# Reading a nanobody interface, one mutation at a time

The starting design is a 114-residue nanobody set against a response regulator transcription factor from the Terrabacteria group, possibly a single domain of that protein. All structures and binding effects here come from computation, and none is an experimental finding.

Target sequence: MPCLLRGAAPQPINPGAVTQPEELSPSELRVLRHLPTNLTRPEIARALYVSINTINTHIRNVYSKLGAHDRSSAVQCARELGLLSTRLSGTSPK

Starting nanobody: DVQLQESGGGLVQAGGSLRLSCAASGSIAGMFIAGWWRQAPGKEREFVARISRDGRTRLADSVKGRFTISIDSAENTLALQMNRLKPEDTAVYYCFAVDIDAYWGQGTQVTVSS

Modelled complex:
């Protein structure tokens, strides 16, 4: 399945659903940016000073929001969407 | 914000050696983990080697015994010594470093001719 996070879903006409985030939260994005690094989930938890349960929850939400089913497809999707770098690759002269 | 810059890539004959370096604008030795990934043409990125802040290293099976990873704290660089190079080691090599955030270099080309 191709990456799902290409833009927010249209806002529902039901105002009570205004908090359905299609975008990654800051914490989810930070976890996503660690996924290409070969770190295990416990290592990511240590690097970010959070519990393994928090990491597992963030990864589950990242996979759901990207339409990914494993780490490799999540990383590929994030790369296609430009989510993996605070400085985009290809903007440097090198 | 840490910037990483690879150097030392190039063309080398099979059986030869190269040493890659990764210079950092912040302290590389203070990073939780630093290491190298590579990507050959038409292939997915592949883990190569990493070193943790406590000095423990881990290498991919395909490079164990041939590659060594180290940190030079005085020069603030991460190094990858590559010996007994094979054509299948041909790839762009990317430095990475991790603390609260993850940082990547732009990559350096290594080409191993037969």
């Amino acid at each position: 399945m191709p990456c799902l996070l290409r833009g927010a879903a249209p806002q529902p006409i039901n105002p009570g659903a205004v908090t359905q985030p299609e975008e990654l939260s800051p914490s989810e994005l930070r976890v996503l940016r660690h996924l290409p690094t070969n770190l295990t989930r416990p290592e990511i938890a240590r690097a970010l000073y959070v519990s393994i349960n928090t990491i597992n929850t963030h990864i589950r939400n990242v996979y759901s929001k990207l339409g990914a089913h494993d780490r490799s497809s999540a990383v590929q999707c994030a790369r296609e969407l430009g989510l993996l770098s605070t400085r985009l690759s290809g903007t440097s002269p090198k | 914000d840490v910037q990483l810059q690879e150097s030392g890539g190039g063309l080398v004959q099979a059986g030869g050696s190269l040493r890659l370096s990764c210079a950092a604008s912040g302290s590389i030795a203070g990073m939780f983990i630093a290491g190298w990934w590579r990507q050959a043409p038409g292939k997915e990125r592949e883990f190569v080697a990493r070193i943790s802040r406590d000095g423990r290293t881990r290498l991919a099976d395909s490079v164990k015994g041939r590659f060594t990873i180290s940190i030079d704290s005085a020069e603030n660089t991460l190094a990858l010594q590559m010996n007994r190079l094979k054509p299948e080691d041909t790839a762009v090599y990317y430095c990475f470093a991790v603390d609260i955030d993850a940082y990547w270099g732009q990559g350096t080309q290594v080409t191993v001719s037969s």

Numbering runs sequentially along each chain, with no antibody scheme. The nanobody sits on a target loop, P36 to L39, and the helices flanking it. In CDR1, F32 and I33 both touch target L39, while R50 in CDR2 forms a salt bridge with target E43. CDR3 runs from target T37 past H34 to L48 and Y49, and its D101 pairs with target R30. Framework residues W37, F47 and W104 lie along target P36 to N38, and framework R45 sits near the like-charged target R79.

Each trial makes one mutation in the parent sequence, meaning the best design up to that point.

## Trial 1: V to I at position 98

Binder V98, in CDR3, rests against target T37 and L39. The prediction places the isoleucine variant far below the parent sequence.

No reliable bound arrangement emerges, so there are no new contacts to read. Isoleucine adds just one carbon to valine, which suggests that this spot has little spare room. V98 stays.

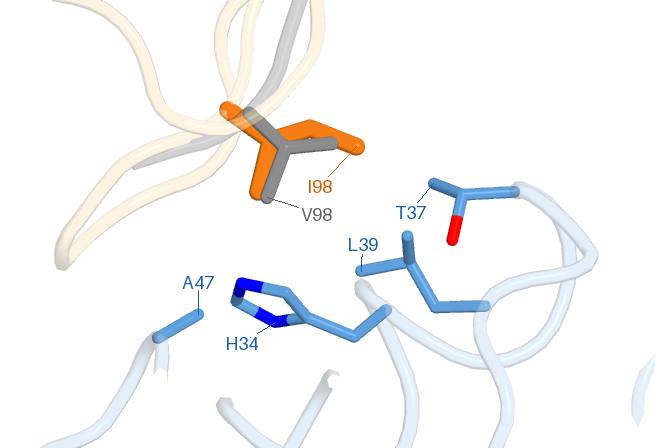
V to I at position 98 beside target H34, T37, L39 and A47, with the old side chain gray, the new one orange and target residues blue. Dashes in these pictures mark polar contacts in a single prediction; a bond that most other predictions lack is treated as absent in the text.

## Trial 2: I to F at position 33

Binder I33, in CDR1, has one partner, target L39. My read on phenylalanine here is a large predicted loss in affinity.

The model cannot place this variant with confidence. Both side chains are hydrophobic, so shape is the likelier problem: a broad, rigid ring may not fit where isoleucine does. I33 is kept.

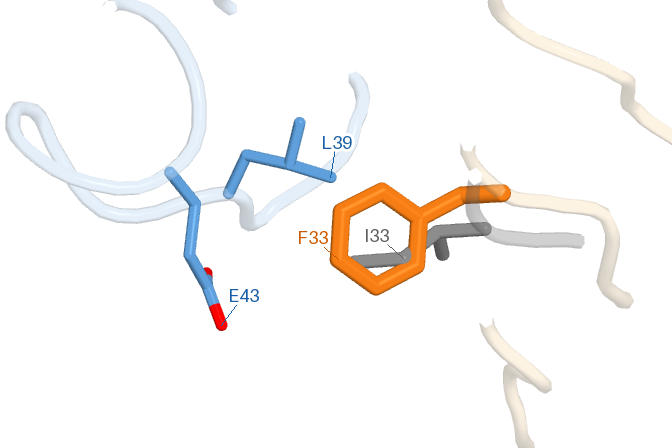
I to F at position 33, with target L39 and E43.

## Trial 3: I to M at position 100

Binder I100, in CDR3, touches target R30, L48 and Y49. Once methionine is introduced, the nanobody becomes a tighter binder in the model.

M100 keeps L48 and Y49 and gives up R30, and the nanobody shifts on the target. A flexible, unbranched side chain may settle more comfortably against these two hydrophobic residues, although the shift makes it hard to credit any one contact. M100 joins the parent sequence.

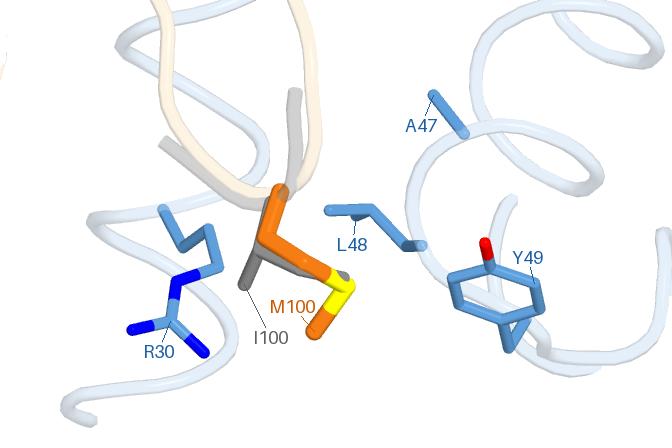
I to M at position 100, with target R30, A47, L48 and Y49.

## Trial 4: F to Y at position 32

Binder F32, in CDR1, lies against target L39, E43, R46 and A47. With tyrosine engineered in, the target is expected to find the nanobody a much looser partner.

Y32 still touches L39, E43 and A47, and now hydrogen bonds to R46. The contacts alone do not explain the loss. Perhaps the hydroxyl crowds the site, or sheds water at a cost the new bond cannot repay. F32 remains.

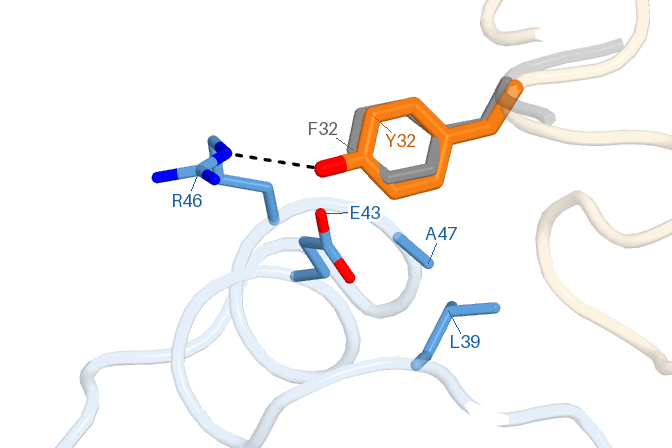
F to Y at position 32, with target L39, E43, R46 and A47.

## Trial 5: R to H at position 50

In the current parent sequence, CDR2 residue R50 forms both the salt bridge with target E43 and a hydrogen bond to target N38. Introducing histidine sharply lowers the predicted affinity.

H50 keeps the bond to N38 but loses the salt bridge. Histidine is shorter and mostly uncharged at neutral pH, so the missing charge pair is the probable cause. R50 stays.

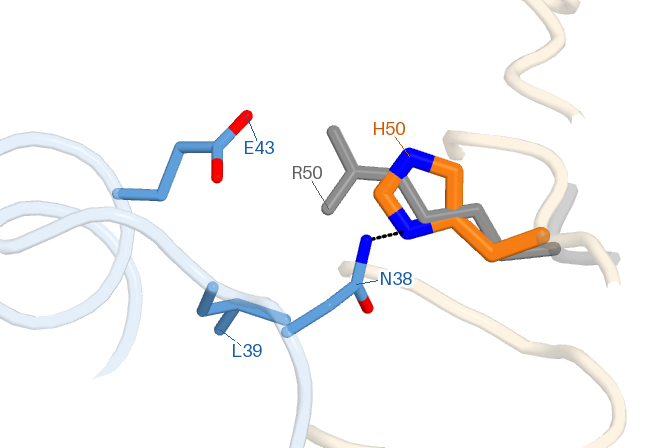
R to H at position 50, with target N38, L39 and E43.

## Trial 6: D to G at position 99

Binder D99, in CDR3, hydrogen bonds to target H34 through its backbone. At a glance, the prediction is that glycine hurts binding.

That bond survives, as it needs no side chain, while elsewhere binder R45 loses its packing against target R79. Aspartate may help set the shape of CDR3, which glycine would leave freer to move. D99 is retained.

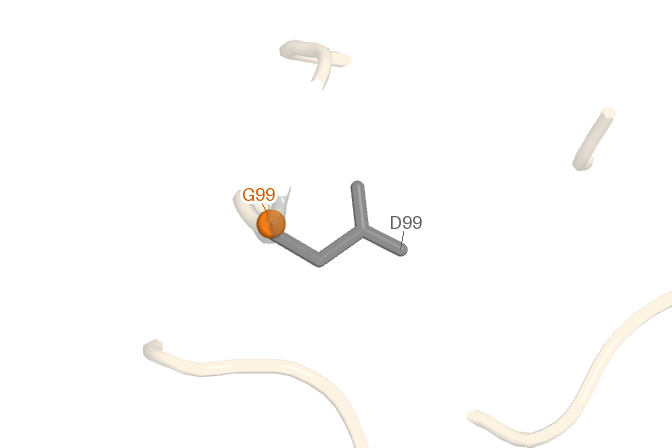
D to G at position 99, with no target residue near enough to be drawn.

## Trial 7: R to Y at position 50

This mutation replaces the binder arginine that links target N38 and E43. The tyrosine variant is computed to fall far below the parent sequence.

No dependable complex is found. Tyrosine can donate a hydrogen bond, but like histidine it probably cannot replace a positive charge facing E43. The parent sequence is unchanged.

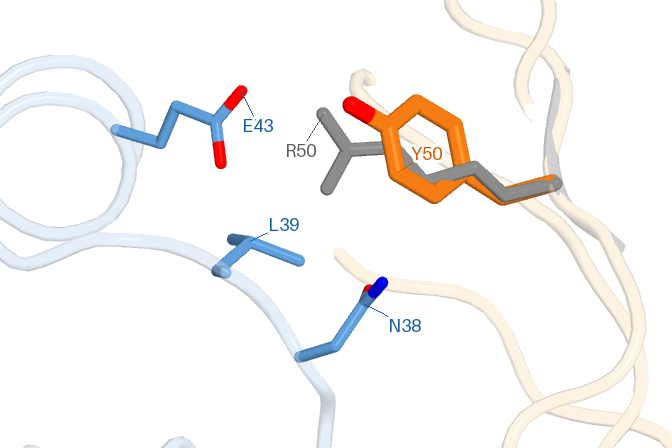
R to Y at position 50, with the variant laid onto the parent sequence's pose beside target N38, L39 and E43.

## Trial 8: F to I at position 96

Binder F96, at the start of CDR3, presses on target T37. I read the prediction for isoleucine as a loss in affinity.

I96 still reaches T37, but binder V98 loses touch with target L39. The larger ring may therefore support the neighbouring packing as well as making its own contact. F96 stays.

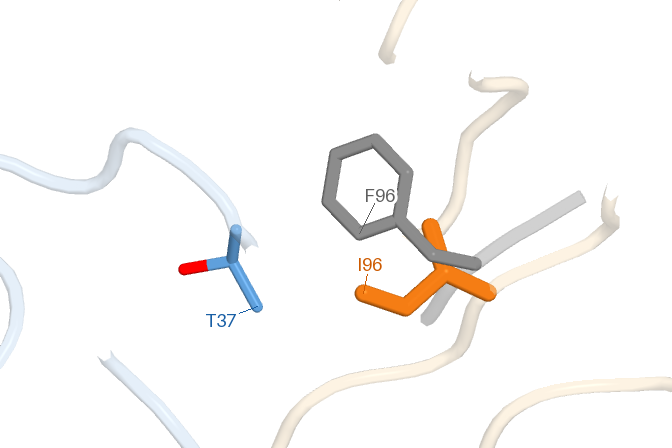
F to I at position 96, with target T37.

## Trial 9: D to E at position 99

Binder D99 meets the target through its backbone bond to H34. Once it is lengthened to glutamate, the modelled nanobody becomes a much weaker binder.

E99 loses that bond and only grazes target H34, A47 and Y49. Binder W37 gains packing and a hydrogen bond to the backbone of target P36, evidently too little to compensate. Taken with glycine, this suggests that aspartate's particular size suits the loop and that charge alone is not enough. D99 is kept.

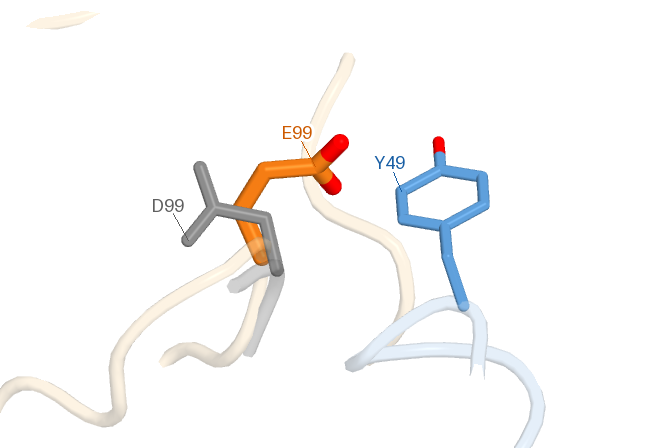
D to E at position 99, with target Y49.

## Trial 10: M to P at position 100

Binder M100 lies on target L48 and Y49. If proline goes in, the target is predicted to find the nanobody a far looser partner.

The variant has no convincing placement. Proline lacks the reach of methionine or isoleucine and restricts the backbone, either of which could pull CDR3 off this patch. M100 remains.

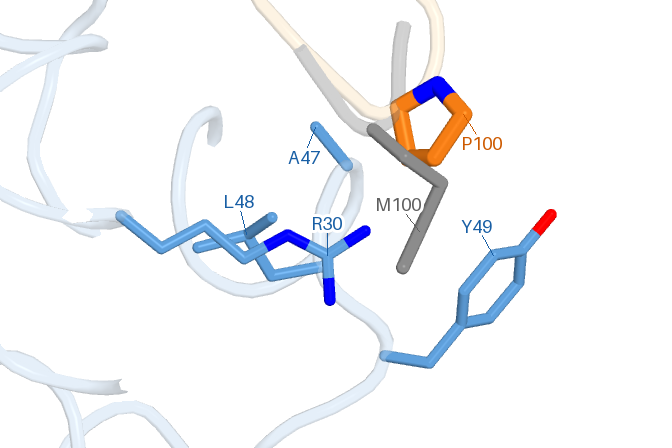
M to P at position 100, with target R30, A47, L48 and Y49.

## Trial 11: F to N at position 32

The ring of binder F32 spans target L39, E43, R46 and A47. Introducing asparagine greatly lowers the expected affinity.

The model settles on no clear binding geometry. A small polar amide presumably cannot cover L39, A47 and the carbon stems of the two charged residues as a nonpolar ring does. F32 stays.

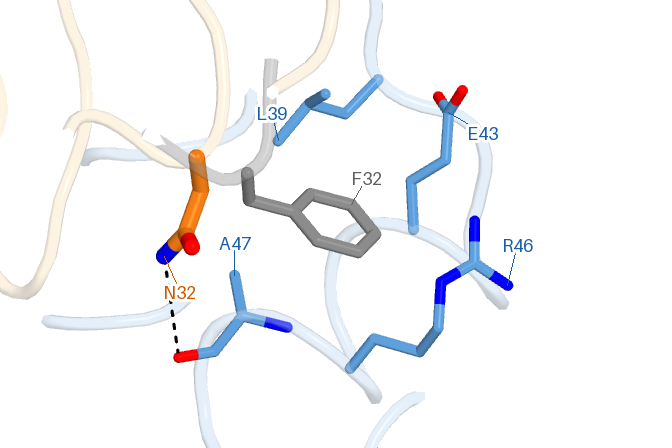
F to N at position 32, with target L39, E43, R46 and A47.

## Trial 12: R to P at position 50

Binder R50 again starts out bonded to target N38 and E43. A quick look at the prediction says proline hurts binding badly.

No trustworthy complex results. Proline offers neither charge nor a hydrogen bond donor, and may also distort the strand it sits in. All three replacements at this position remove the dependable positive charge, which points to the E43 pairing as the common factor. R50 is retained.

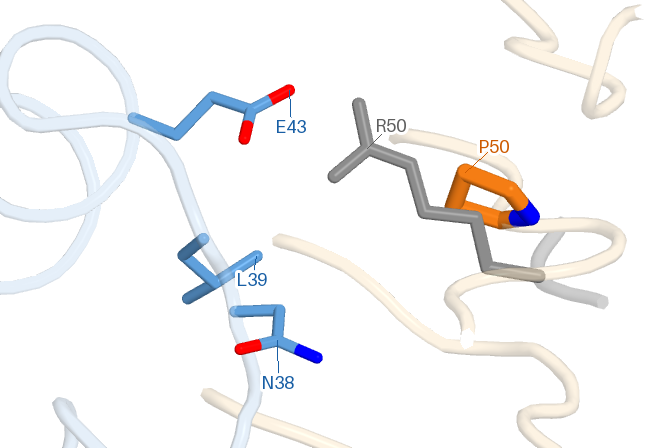
R to P at position 50, with target N38, L39 and E43.

## Trial 13: A to P at position 102

Binder A102, in CDR3, only brushes target R33 and H34. The prediction places the proline variant above the parent sequence.

P102 sits firmly against both residues. The backbone bond to H34 passes from binder D99 to M100, and binder R45 stops packing on target R79. Proline's ring probably adds contact surface while holding CDR3 in a shape that suits this helix. P102 joins M100 in the parent sequence.

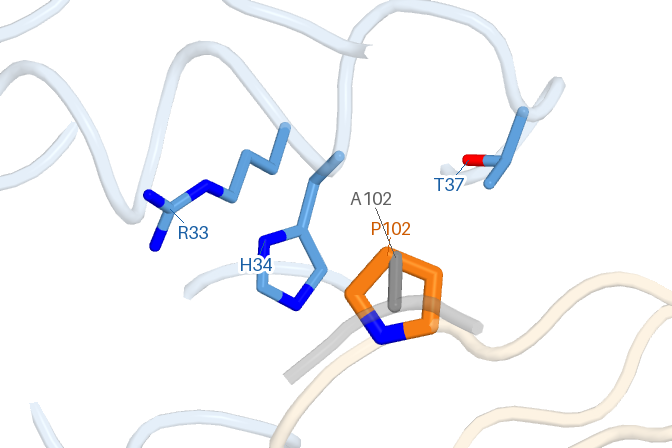
A to P at position 102, with target R33, H34 and T37.

## Trial 14: F to R at position 32

Binder F32 still contacts target L39, E43, R46 and A47. My reading for arginine is a steep drop in predicted affinity.

The variant cannot be placed reliably. Arginine could in principle pair with E43, but it would also bring positive charge close to R46. With tyrosine and asparagine, it suggests that this site prefers a wholly nonpolar ring. F32 is kept.

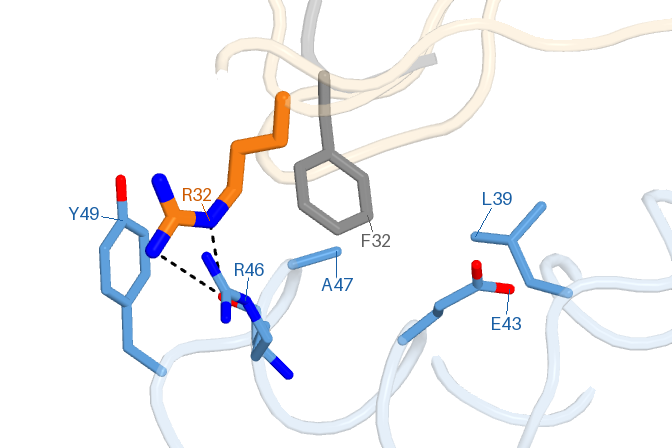
F to R at position 32, with target L39, E43, R46, A47 and Y49.

## Trial 15: P to S at position 102

Binder P102 rests on target R33 and H34. Once serine is introduced, the nanobody is computed to be a much weaker binder.

S102 trades that packing for a hydrogen bond to the R33 backbone, and the backbone bond to H34 returns from binder M100 to D99. Binder R45 and V98 regain contact with target R79 and T37, respectively. The loop seems to slip back toward its earlier arrangement without the ring. P102 stays.

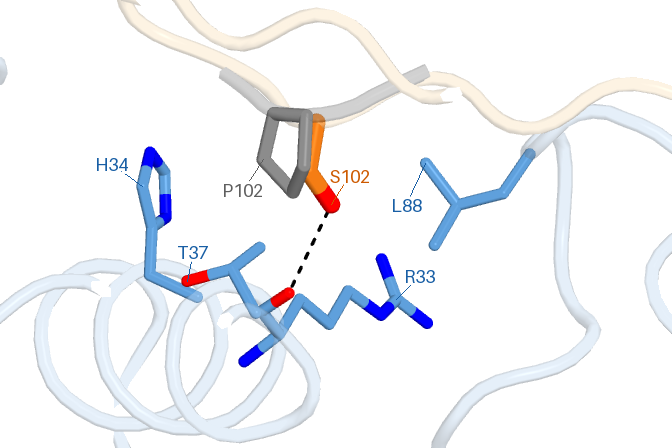
P to S at position 102, with target R33, H34, T37 and L88.

## Trial 16: P to Q at position 102

This mutation also removes the binder proline lying against target R33 and H34. With glutamine in place, the target is expected to find the nanobody a far looser partner.

Q102 packs on both residues and hydrogen bonds to H34 and the R33 backbone, yet binder M100 loses its backbone bond to H34. Alanine, serine and glutamine all lack that bond, so proline's hold on the loop probably matters more than extra side-chain bonds. P102 remains.

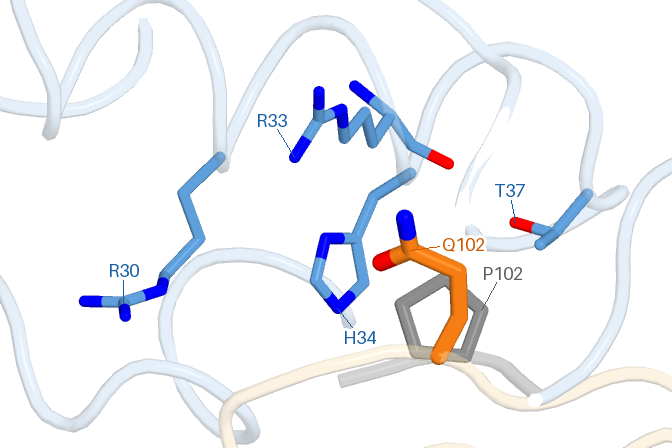
P to Q at position 102, with target R30, R33, H34 and T37.

## The resulting design

The best design carries I to M at position 100 and A to P at position 102. It is predicted to bind far better than the start, with a confidently modelled interface. Binder D1 now forms a salt bridge with target R87, and binder Q106 touches target P93.

Final nanobody: DVQLQESGGGLVQAGGSLRLSCAASGSIAGMFIAGWWRQAPGKEREFVARISRDGRTRLADSVKGRFTISIDSAENTLALQMNRLKPEDTAVYYCFAVDMDPYWGQGTQVTVSS

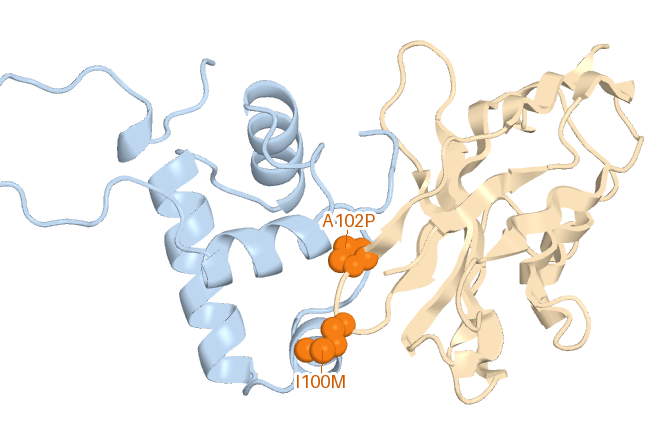
The whole final complex, with the target pale blue, the binder pale orange and the side chains that differ from the start as orange spheres.

## What this target wants from a binder

The predictions favor closely fitted hydrophobic side chains around target T37 and L39: phenylalanine at binder positions 32 and 96, isoleucine at 33 and valine at 98. They favor arginine at 50 for target E43 and N38. In CDR3 they prefer aspartate at 99, flexible methionine at 100 for target L48 and Y49, and proline at 102 for target R33 and H34. The salt bridge from binder D101 to target R30 and the framework aromatics along target P36 to N38 persist in the final design, but no trial tests them.

The same predictions advise against added bulk at 33 or 98, a smaller side chain at 96, polar groups at 32 or 102, losing the charge at 50, glycine or glutamate at 99, and proline at 50 or 100. At this modelled interface, a new hydrogen bond appears to be a poor trade for good fit and loop shape.